Side chain substitutions in a nanobody against ParE

The target is plasmid stabilization system protein ParE, from Bacteroidota.

Target sequence: MKTYLSELAESQLLDLLDYLIYKWGVKVRDNFLTKLDLKIKQISKHPYSCPESKEFGNLFKCVVTKQTTFFYRVDKEQEEIEIITVFDTRRDPENRNLVE

Starting nanobody, numbered sequentially along the chain: QVQLQESGGGLVQAGGSLRLSCAASGRTISNLRMGWYRQAPGKERELVATIYSDGLTYYADSVRGRFTIARDNAKNTVYLQMNSLNPEDTAVYYCNAFIFDLSSGGPYDYWGQGTQVTVSS

Computed backbone of the complex, before any changes:
């Protein structure tokens, strides 16, 4: 199935990736991307492989790391997966790290 | 999808200045997250500066106030103006474009081949 990000999820991920570089460096960010890509491959092949979310109705909950979880919906008729939102205990997606 | 070519590196005395250029081809960079990274011998590649699609910038603490990243959309080029250089700035400098497209499955970073900057004491 084709997997894509909502506008919110994309913003949350971009902010997280910046935070990881700024705090821990490029290697840590790259490790996270590797784990994310594996989970995307997993749900693209097996859309129901992550458990249903207790927090949000009609969403599935996929854990990427101890700190990072994303939630997605499956559109079976369009054969699409949309990642709706991403939570990370270290970053708020609306708290973009701007510099002068 | 995008090709990046750095230029402007060289040998400079401490306290001097250089301007690096990154010419992009294959894709317009006006709405991309672009950056400069550097790698000294025996060290990991580190972020130096980022310019975002909205024109906001970020600088590593070690270069803040001395380096300026800028974008020229007409030339499809990103610059790094480096002032007050010191020997610890000696490294290979890499231009970066970040294109986050999950359908590609990665990699999302695109790199130039690098340009050497050497700051003599």
């Amino acid at each position: 199935m084709k997997t894509y990000l909502s506008e919110l999820a994309e913003s949350q991920l971009l902010d997280l990736l910046d935070y990881l570089i700024y705090k821990w460096g490029v290697k840590v960010r790259d490790n996270f991307l590797t784990k994310l890509d594996l989970k995307i491959k997993q749900i693209s092949k097996h859309p129901y492989s992550c458990p249903e979310s207790k927090e949000f109705g009609n969403l599935f909950k996929c854990v990427v790391t101890k700190q990072t979880t994303f939630f997605y919906r499956v559109d079976k008729e369009q054969e699409e997966i949309e990642i709706i939102t991403v939570f990370d205990t270290r970053r708020d997606p609306e708290n973009r790290n701007l510099v002068e | 999808q995008v090709q990046l070519q750095e230029s402007g590196g060289g040998l400079v005395q401490a306290g001097g200045s250089l301007r690096l250029s990154c010419a992009a081809s294959g894709r317009t960079i006006s709405n991309l997250r672009m950056g400069w990274y550097r790698q000294a011998p025996g060290k990991e590649r580190e972020l130096v500066a980022t310019i975002y699609s909205d024109g906001l910038t970020y600088y590593a603490d070690s270069v803040r106030g001395r380096f300026t990243i800028a974008r020229d959309n007409a030339k499809n080029t990103v610059y790094l103006q480096m002032n007050s250089l010191n020997p610890e700035d000696t490294a290979v400098y890499y231009c970066n474009a970040f294109i986050f497209d999950l359908s590609s499955g990665g990699p999302y970073d695109y790199w130039g081949q690098g340009t050497q900057v050497t700051v003599s004491s």

None of these binders has been made or tested, so every structure and binding effect is a prediction.

In the Y52R/S103D variant, the predicted interaction with the target is weaker than in the starting design. Binder Tyr52, in CDR2, hydrogen bonds to target Asp18 and rests against target Arg96. Arginine instead reaches the target's Ser11, Leu14 and Asp15, forming a salt bridge with the last. Binder position 103 makes no lasting contact either way. In CDR3, Phe100 gains target Ile40 but loses Leu14 and Leu17, and Leu102 loses target Leu5. The lost hydrophobic packing may outweigh the new polar contacts. The starting design remains the template, the best design so far and the basis for the next variant.

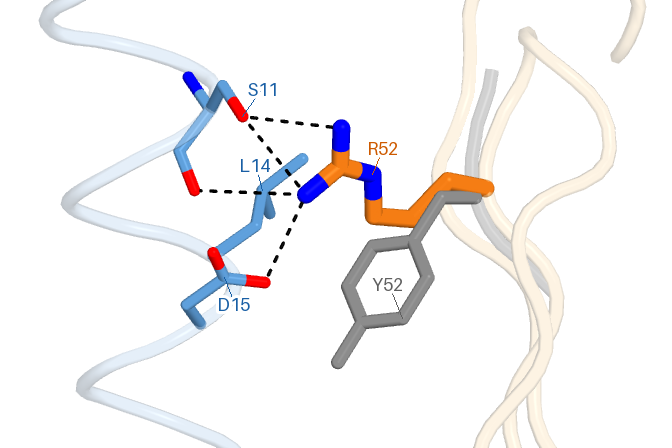
Y52R beside target Ser11, Leu14 and Asp15, with the old binder laid onto the new pose, the old side chain gray, the new one orange and target residues blue. Dashes in these pictures mark polar contacts in a single prediction; the discussion ignores those that don't recur across predictions.

Predicted binding with S104R worsens sharply. Binder Ser104, in CDR3, has no stable contact with the target, and the arginine variant cannot be placed reliably. The contacts do not explain the loss, but a position without a partner is evidently not always free to change.

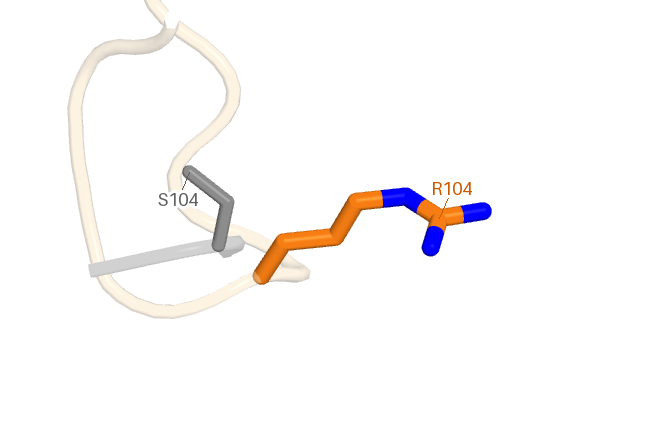
S104R, with no target residue near enough to be drawn.

The F98V variant's computed affinity for the target increases. Valine at this CDR3 position touches target Leu14 and Leu17, as phenylalanine does, so the smaller side chain may serve the same patch while letting its neighbours settle differently. Binder Arg33 gains a salt bridge to target Asp15, and framework Tyr37 trades contact with target Val26 for a hydrogen bond to Asp18. The gain comes even though binder Phe100 loses target Leu17 and binder Tyr108 loses its hydrogen bond to target Asp37. F98V enters the template.

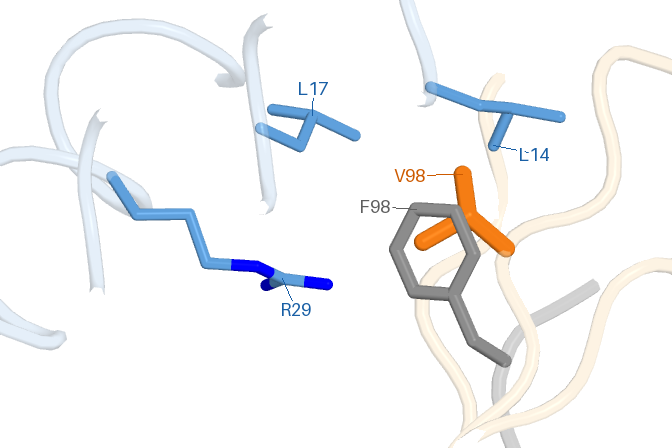
F98V beside target Leu14, Leu17 and Arg29.

Y52W/G105V is predicted to make the binder far less sticky toward the target. In the current template, binder Tyr52 only grazes target Asp15, and Gly105 in CDR3 brushes target Asp37 and Lys41. Both substitutions add bulk, and valine also restricts a backbone that glycine leaves flexible. Either could be responsible, and the variant has no dependable pose to inspect.

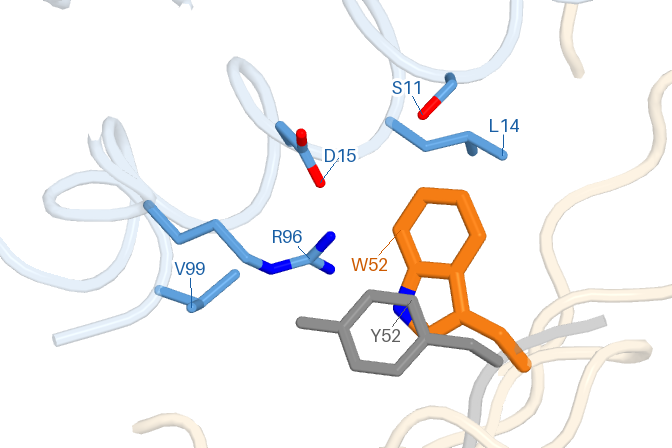
Y52W laid onto the earlier design's pose, near target Ser11, Leu14, Asp15 and Arg96.

In the L102Y/G106Y variant, the modelled interaction is greatly weakened. Binder Leu102 nestles among target Thr3, Tyr4, Leu5 and Ile40, while binder Gly106 lies just within reach of target Asp37. No convincing complex emerges with the tyrosines. Large rings may crowd this part of CDR3, though their separate effects are unknown.

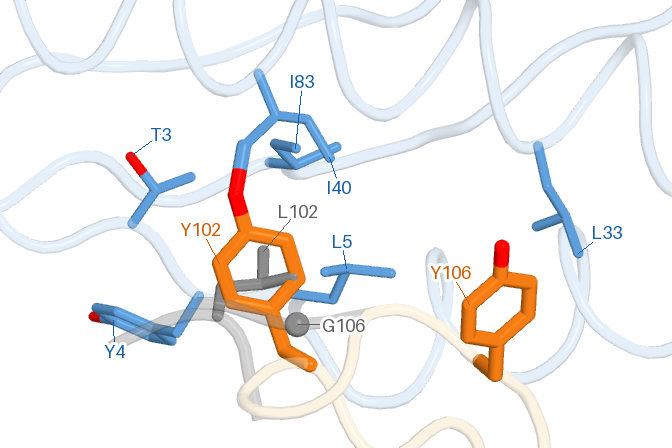
L102Y and G106Y with target Thr3, Tyr4, Leu5, Leu33, Ile40 and Ile83.

Predicted binding with Y52H/I99G improves. Binder position 52 exchanges a glancing contact with target Asp15 for equally light ones with Glu10 and Leu14, and position 99 in CDR3 has no steady partner before or after. Elsewhere, framework Arg45 and Trp111 gain packing against target Ile21 and Val26, respectively. Binder Arg33 loses its links to target Asp15 and the Leu14 backbone and comes near the like charge of target Arg29. A smaller ring or a more flexible loop may let the framework sit closer, but neither substitution can be credited alone. Both join F98V in the template.

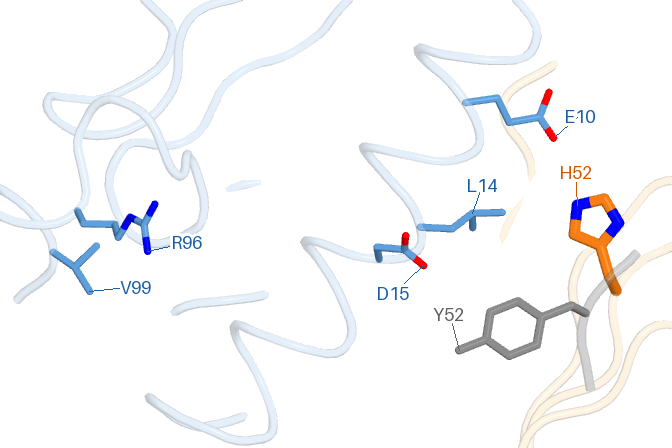
Y52H near target Glu10, Leu14, Asp15 and Arg96.

The V98H/G106N variant's expected affinity decreases steeply. Histidine puts a polar ring where binder Val98 meets target Leu14 and Leu17, and asparagine replaces the binder glycine beside target Asp37. A poor match to the leucines and a distorted loop are both plausible causes, but the bound arrangement is too uncertain to tell them apart.

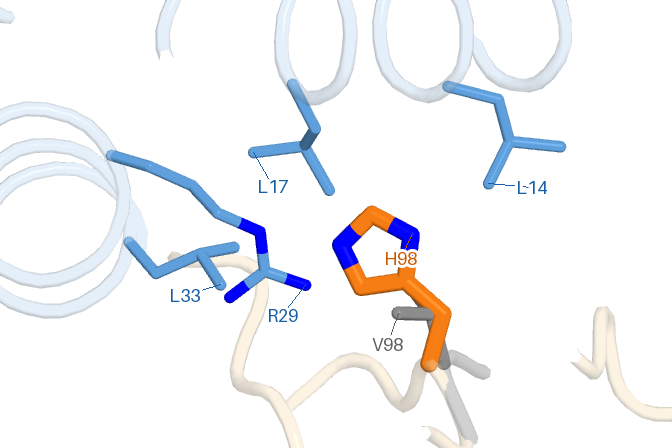
V98H laid onto the earlier design's pose, with target Leu14, Leu17, Arg29 and Leu33.

R33M/V98Y renders the binder much less sticky in the prediction. Arg33, in CDR1, lies against target Leu14 and forms a salt bridge with target Asp18, which neutral methionine cannot do. Tyrosine returns a large ring to binder position 98, where valine has already outperformed phenylalanine. Both changes may cost something, although no trustworthy pose shows how.

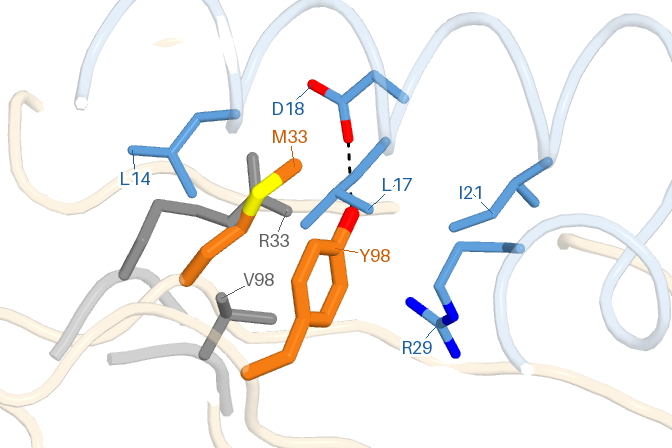
V98Y and R33M with target Leu14, Leu17, Asp18, Ile21 and Arg29.

In the D109K variant, the computed interaction is much weaker. Asp109, in CDR3, forms a salt bridge with target Arg29 and touches target Leu33, while lying near the like charge of target Asp30. Lysine could in principle pair with that aspartate, yet it finds no stable partner. The binder shifts, its Arg27 pairing with target Glu10 and its Tyr37 losing the hydrogen bond to target Asp18. The attraction to target Arg29 seems to matter more than the nearby repulsion.

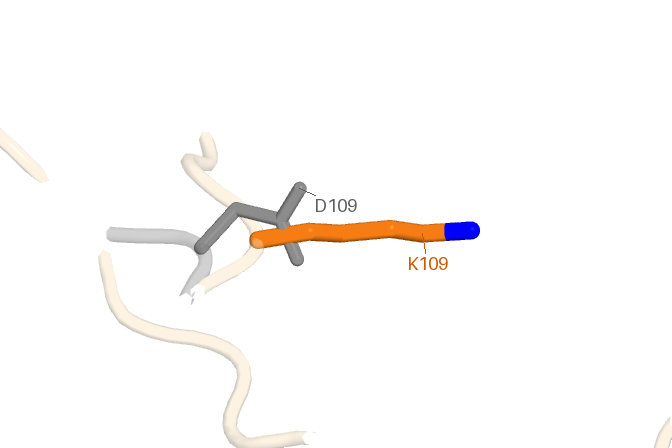
D109K with the old binder laid onto the new pose and no target residue close enough to draw.

Modelled binding with R33L/D109H worsens greatly. Binder Leu33 rests on target Leu17 and Asp18, and binder His109 keeps the contact with target Leu33, but the salt bridges from both positions are gone. The binder moves, and its Glu44 pairs with target Lys27 while its Thr50 hydrogen bonds to target Asp18. These new contacts apparently do not replace the original charge pairs.

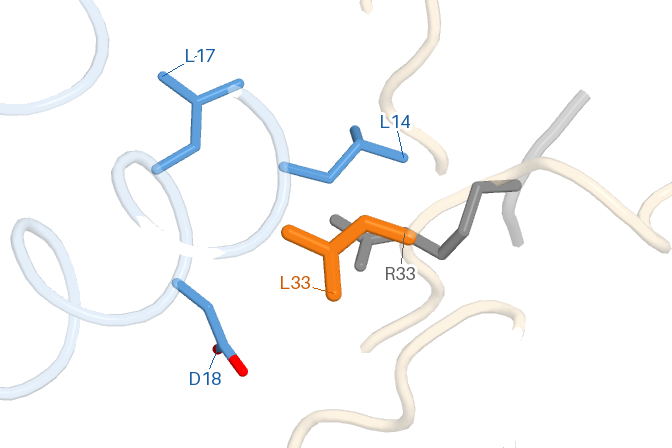
R33L beside target Leu14, Leu17 and Asp18.

The D109G variant's predicted affinity falls substantially. Glycine gives up the aspartate's contacts with target Arg29 and Leu33. The pose changes, separating binder Arg45 from target Ile21 and breaking the hydrogen bond between binder Tyr37 and target Asp18. Since glycine adds neither bulk nor positive charge, the result suggests that losing the aspartate is itself costly, as may also be true with lysine and histidine.

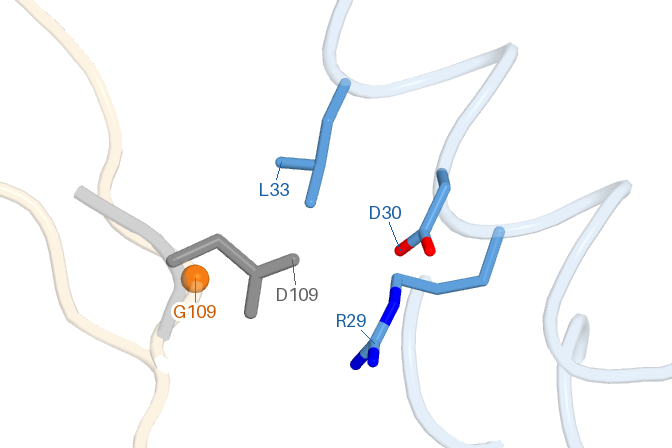
D109G with target Arg29, Asp30 and Leu33.

T50R/F100I is expected to leave the binder far less sticky. Binder Phe100 sits among target Leu5, Glu10, Leu13, Leu14 and Leu33, a largely hydrophobic surface that isoleucine may cover less fully. Thr50, in CDR2, only skims target Asp18. An arginine there might pair with that acid or might crowd its neighbours, but the variant has no well-defined placement, and the blame cannot be divided.

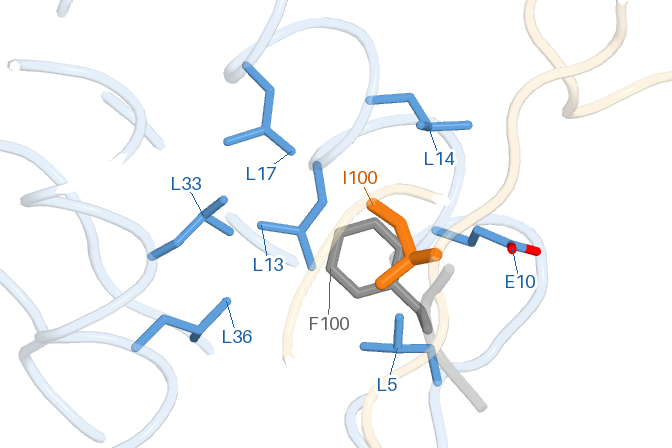
F100I among target Leu5, Glu10, Leu13, Leu14, Leu17, Leu33 and Leu36.

In the F100Y/P107S variant, the predicted interaction is severely weakened. Tyrosine adds a hydroxyl to the ring facing the target's leucines, and serine replaces a CDR3 proline that leans on target Asp37. Burying a polar group and loosening the loop could each be harmful, though no reliable complex is available to support either reading.

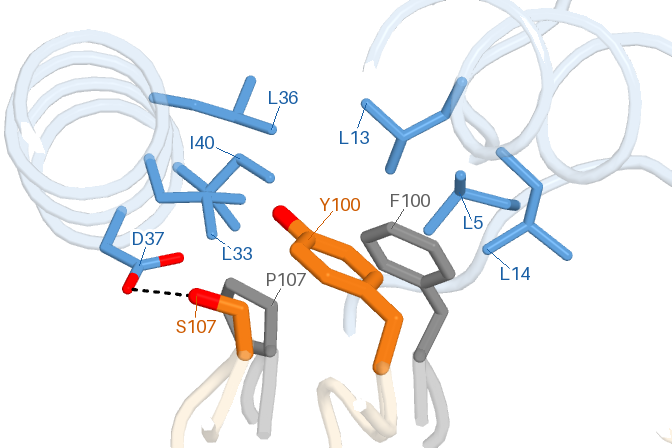
F100Y and P107S with target Leu5, Leu13, Leu14, Leu33, Asp37 and Ile40.

Computed binding with R33M/H52Q worsens markedly. Binder Met33 touches target Asp18 but cannot match its charge, and Gln52 makes only faint contact with target Asp15 and Asp18, in place of histidine's with Glu10 and Leu14. The binder repositions, and its Tyr37 loses the hydrogen bond to target Asp18. The poor results whenever binder Arg33 is replaced point to its salt bridge, although a second substitution is present each time.

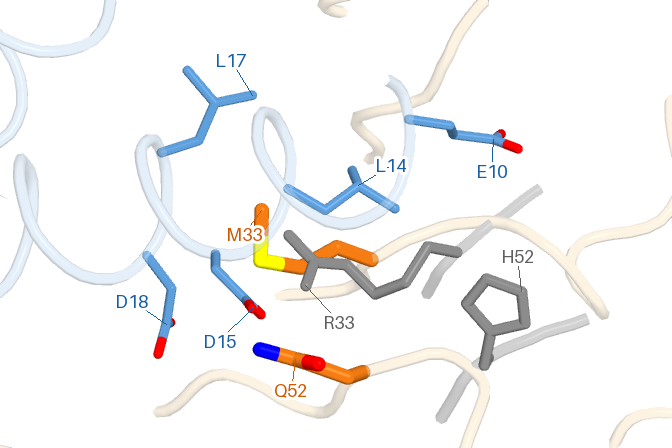
R33M and H52Q with target Glu10, Leu14, Asp15, Leu17 and Asp18.

The T50K variant's modelled affinity decreases sharply. Binder Thr50 lies at the edge of target Asp18, yet lysine forms no salt bridge or other lasting contact. In the altered pose, binder His52 gains a hydrogen bond to that aspartate, binder Tyr37 loses its own, and binder Arg33 leaves target Leu14. As with T50R, a long positive side chain may fit poorly beside an acid that already has an arginine partner.

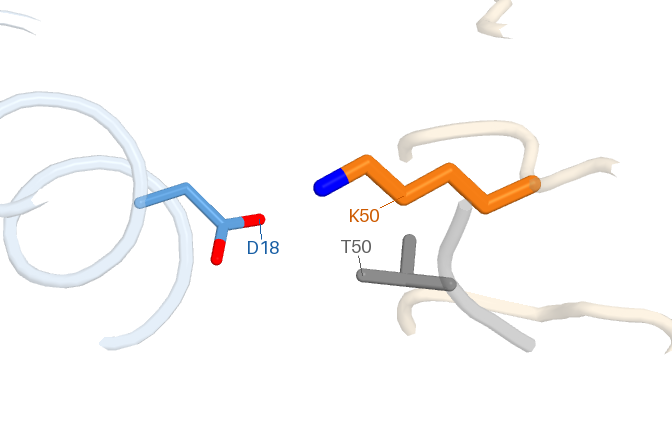
T50K with target Asp18.

G106N is predicted to render the binder much less sticky. Asparagine keeps glycine's slight contact with target Asp37 and also brushes Ile40. The binder shifts, gaining a backbone hydrogen bond between its Ser104 and target Thr3, while framework Tyr37 and Leu47 lose their contacts with target Asp18. The loop may depend on glycine's small size or backbone freedom. Because this substitution is so damaging alone, the V98H/G106N result says little about histidine.

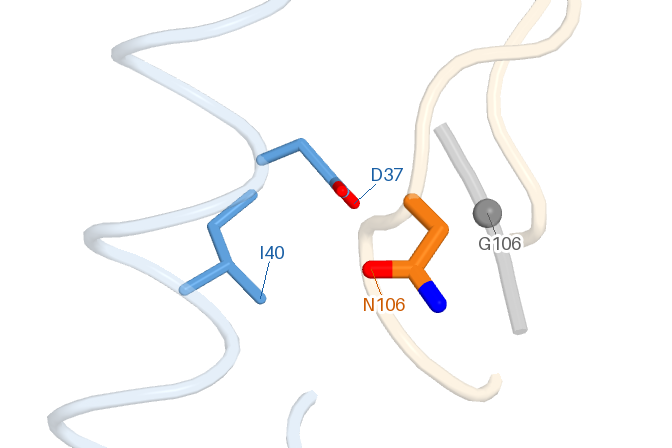
G106N beside target Asp37 and Ile40.

In the G106L/D109F variant, the expected interaction is far weaker. Large hydrophobic side chains replace both the binder glycine next to target Asp37 and the binder aspartate paired with target Arg29, and no credible pose results. This agrees with the single substitutions at both positions and suggests that extra hydrophobic surface does not compensate.

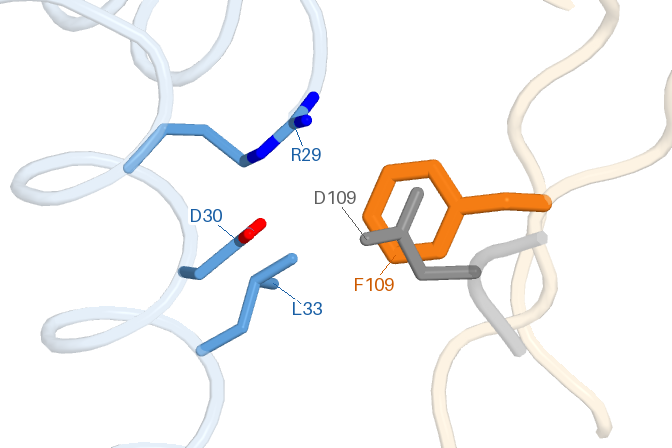
D109F with target Arg29, Asp30 and Leu33.

Predicted binding with F100Y alone worsens greatly. The only addition is a hydroxyl on the binder ring that contacts target Leu5, Leu13, Leu14 and Leu33, yet the complex can no longer be modelled with confidence. Leucine side chains offer no hydrogen bond partner, so the hydroxyl probably crowds the site or sheds water without compensation. F100Y could therefore account for the loss in F100Y/P107S, leaving the proline's importance unresolved.

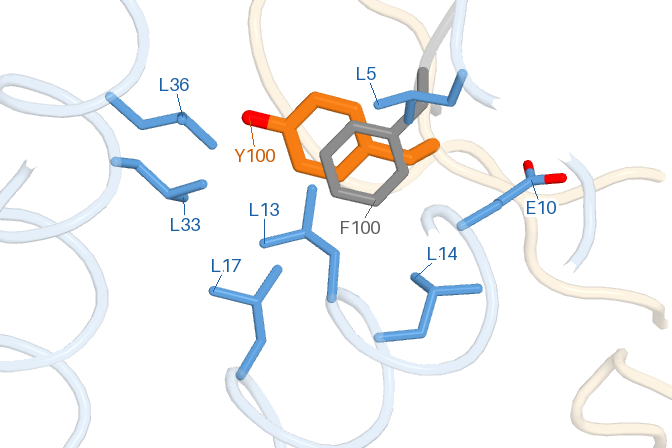
F100Y among target Leu5, Glu10, Leu13, Leu14, Leu17, Leu33 and Leu36.

The best design overall carries Y52H/F98V/I99G. It is predicted to bind far better than the starting nanobody, and its interface is modelled with confidence.

Final sequence: QVQLQESGGGLVQAGGSLRLSCAASGRTISNLRMGWYRQAPGKERELVATIHSDGLTYYADSVRGRFTIARDNAKNTVYLQMNSLNPEDTAVYYCNAVGFDLSSGGPYDYWGQGTQVTVSS

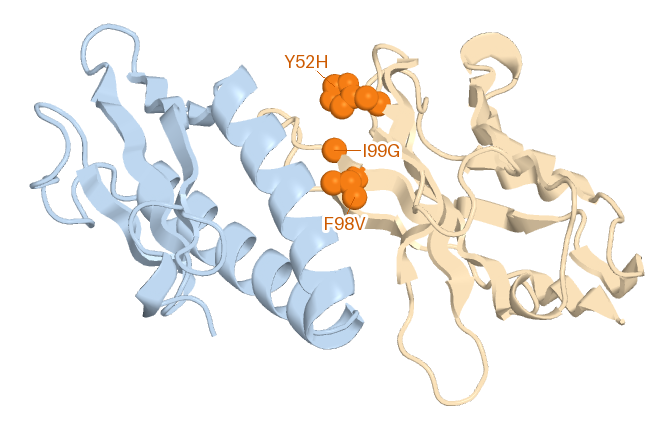
The whole final complex, with the target pale blue, the binder pale orange and the side chains that differ from the start as orange spheres.

The predictions favor a binder that covers the target's leucine-rich surface with nonpolar CDR3 side chains of suitable size. Binder Val98 meets target Leu14 and Leu17, binder Phe100 lies among target Leu5, Leu13, Leu14 and Leu33, and binder Leu102 reaches the target strand from Thr3 to Leu5 as well as Ile40. Single substitutions support valine over phenylalanine at 98 and phenylalanine over tyrosine at 100.

Around this patch, they favor an acid at binder position 109 facing target Arg29 and, on less direct evidence, an arginine at binder position 33 facing target Asp18. The framework takes part too, with Tyr37, Arg45, Leu47 and Trp111 together covering target Asp18, Ile21, Val26 and Arg29. In the binder's loops, His52 and Gly99 are favored as a pair, and glycine is preferred at 106 despite its slight contact.

The binder changes to avoid, by these predictions, are removing either salt bridge, adding a hydroxyl to Phe100, placing long positive side chains at 50 or 104, and enlarging Gly106. New contacts elsewhere are no assurance of better predicted binding when they come at the expense of the hydrophobic patch or its flanking charge pairs.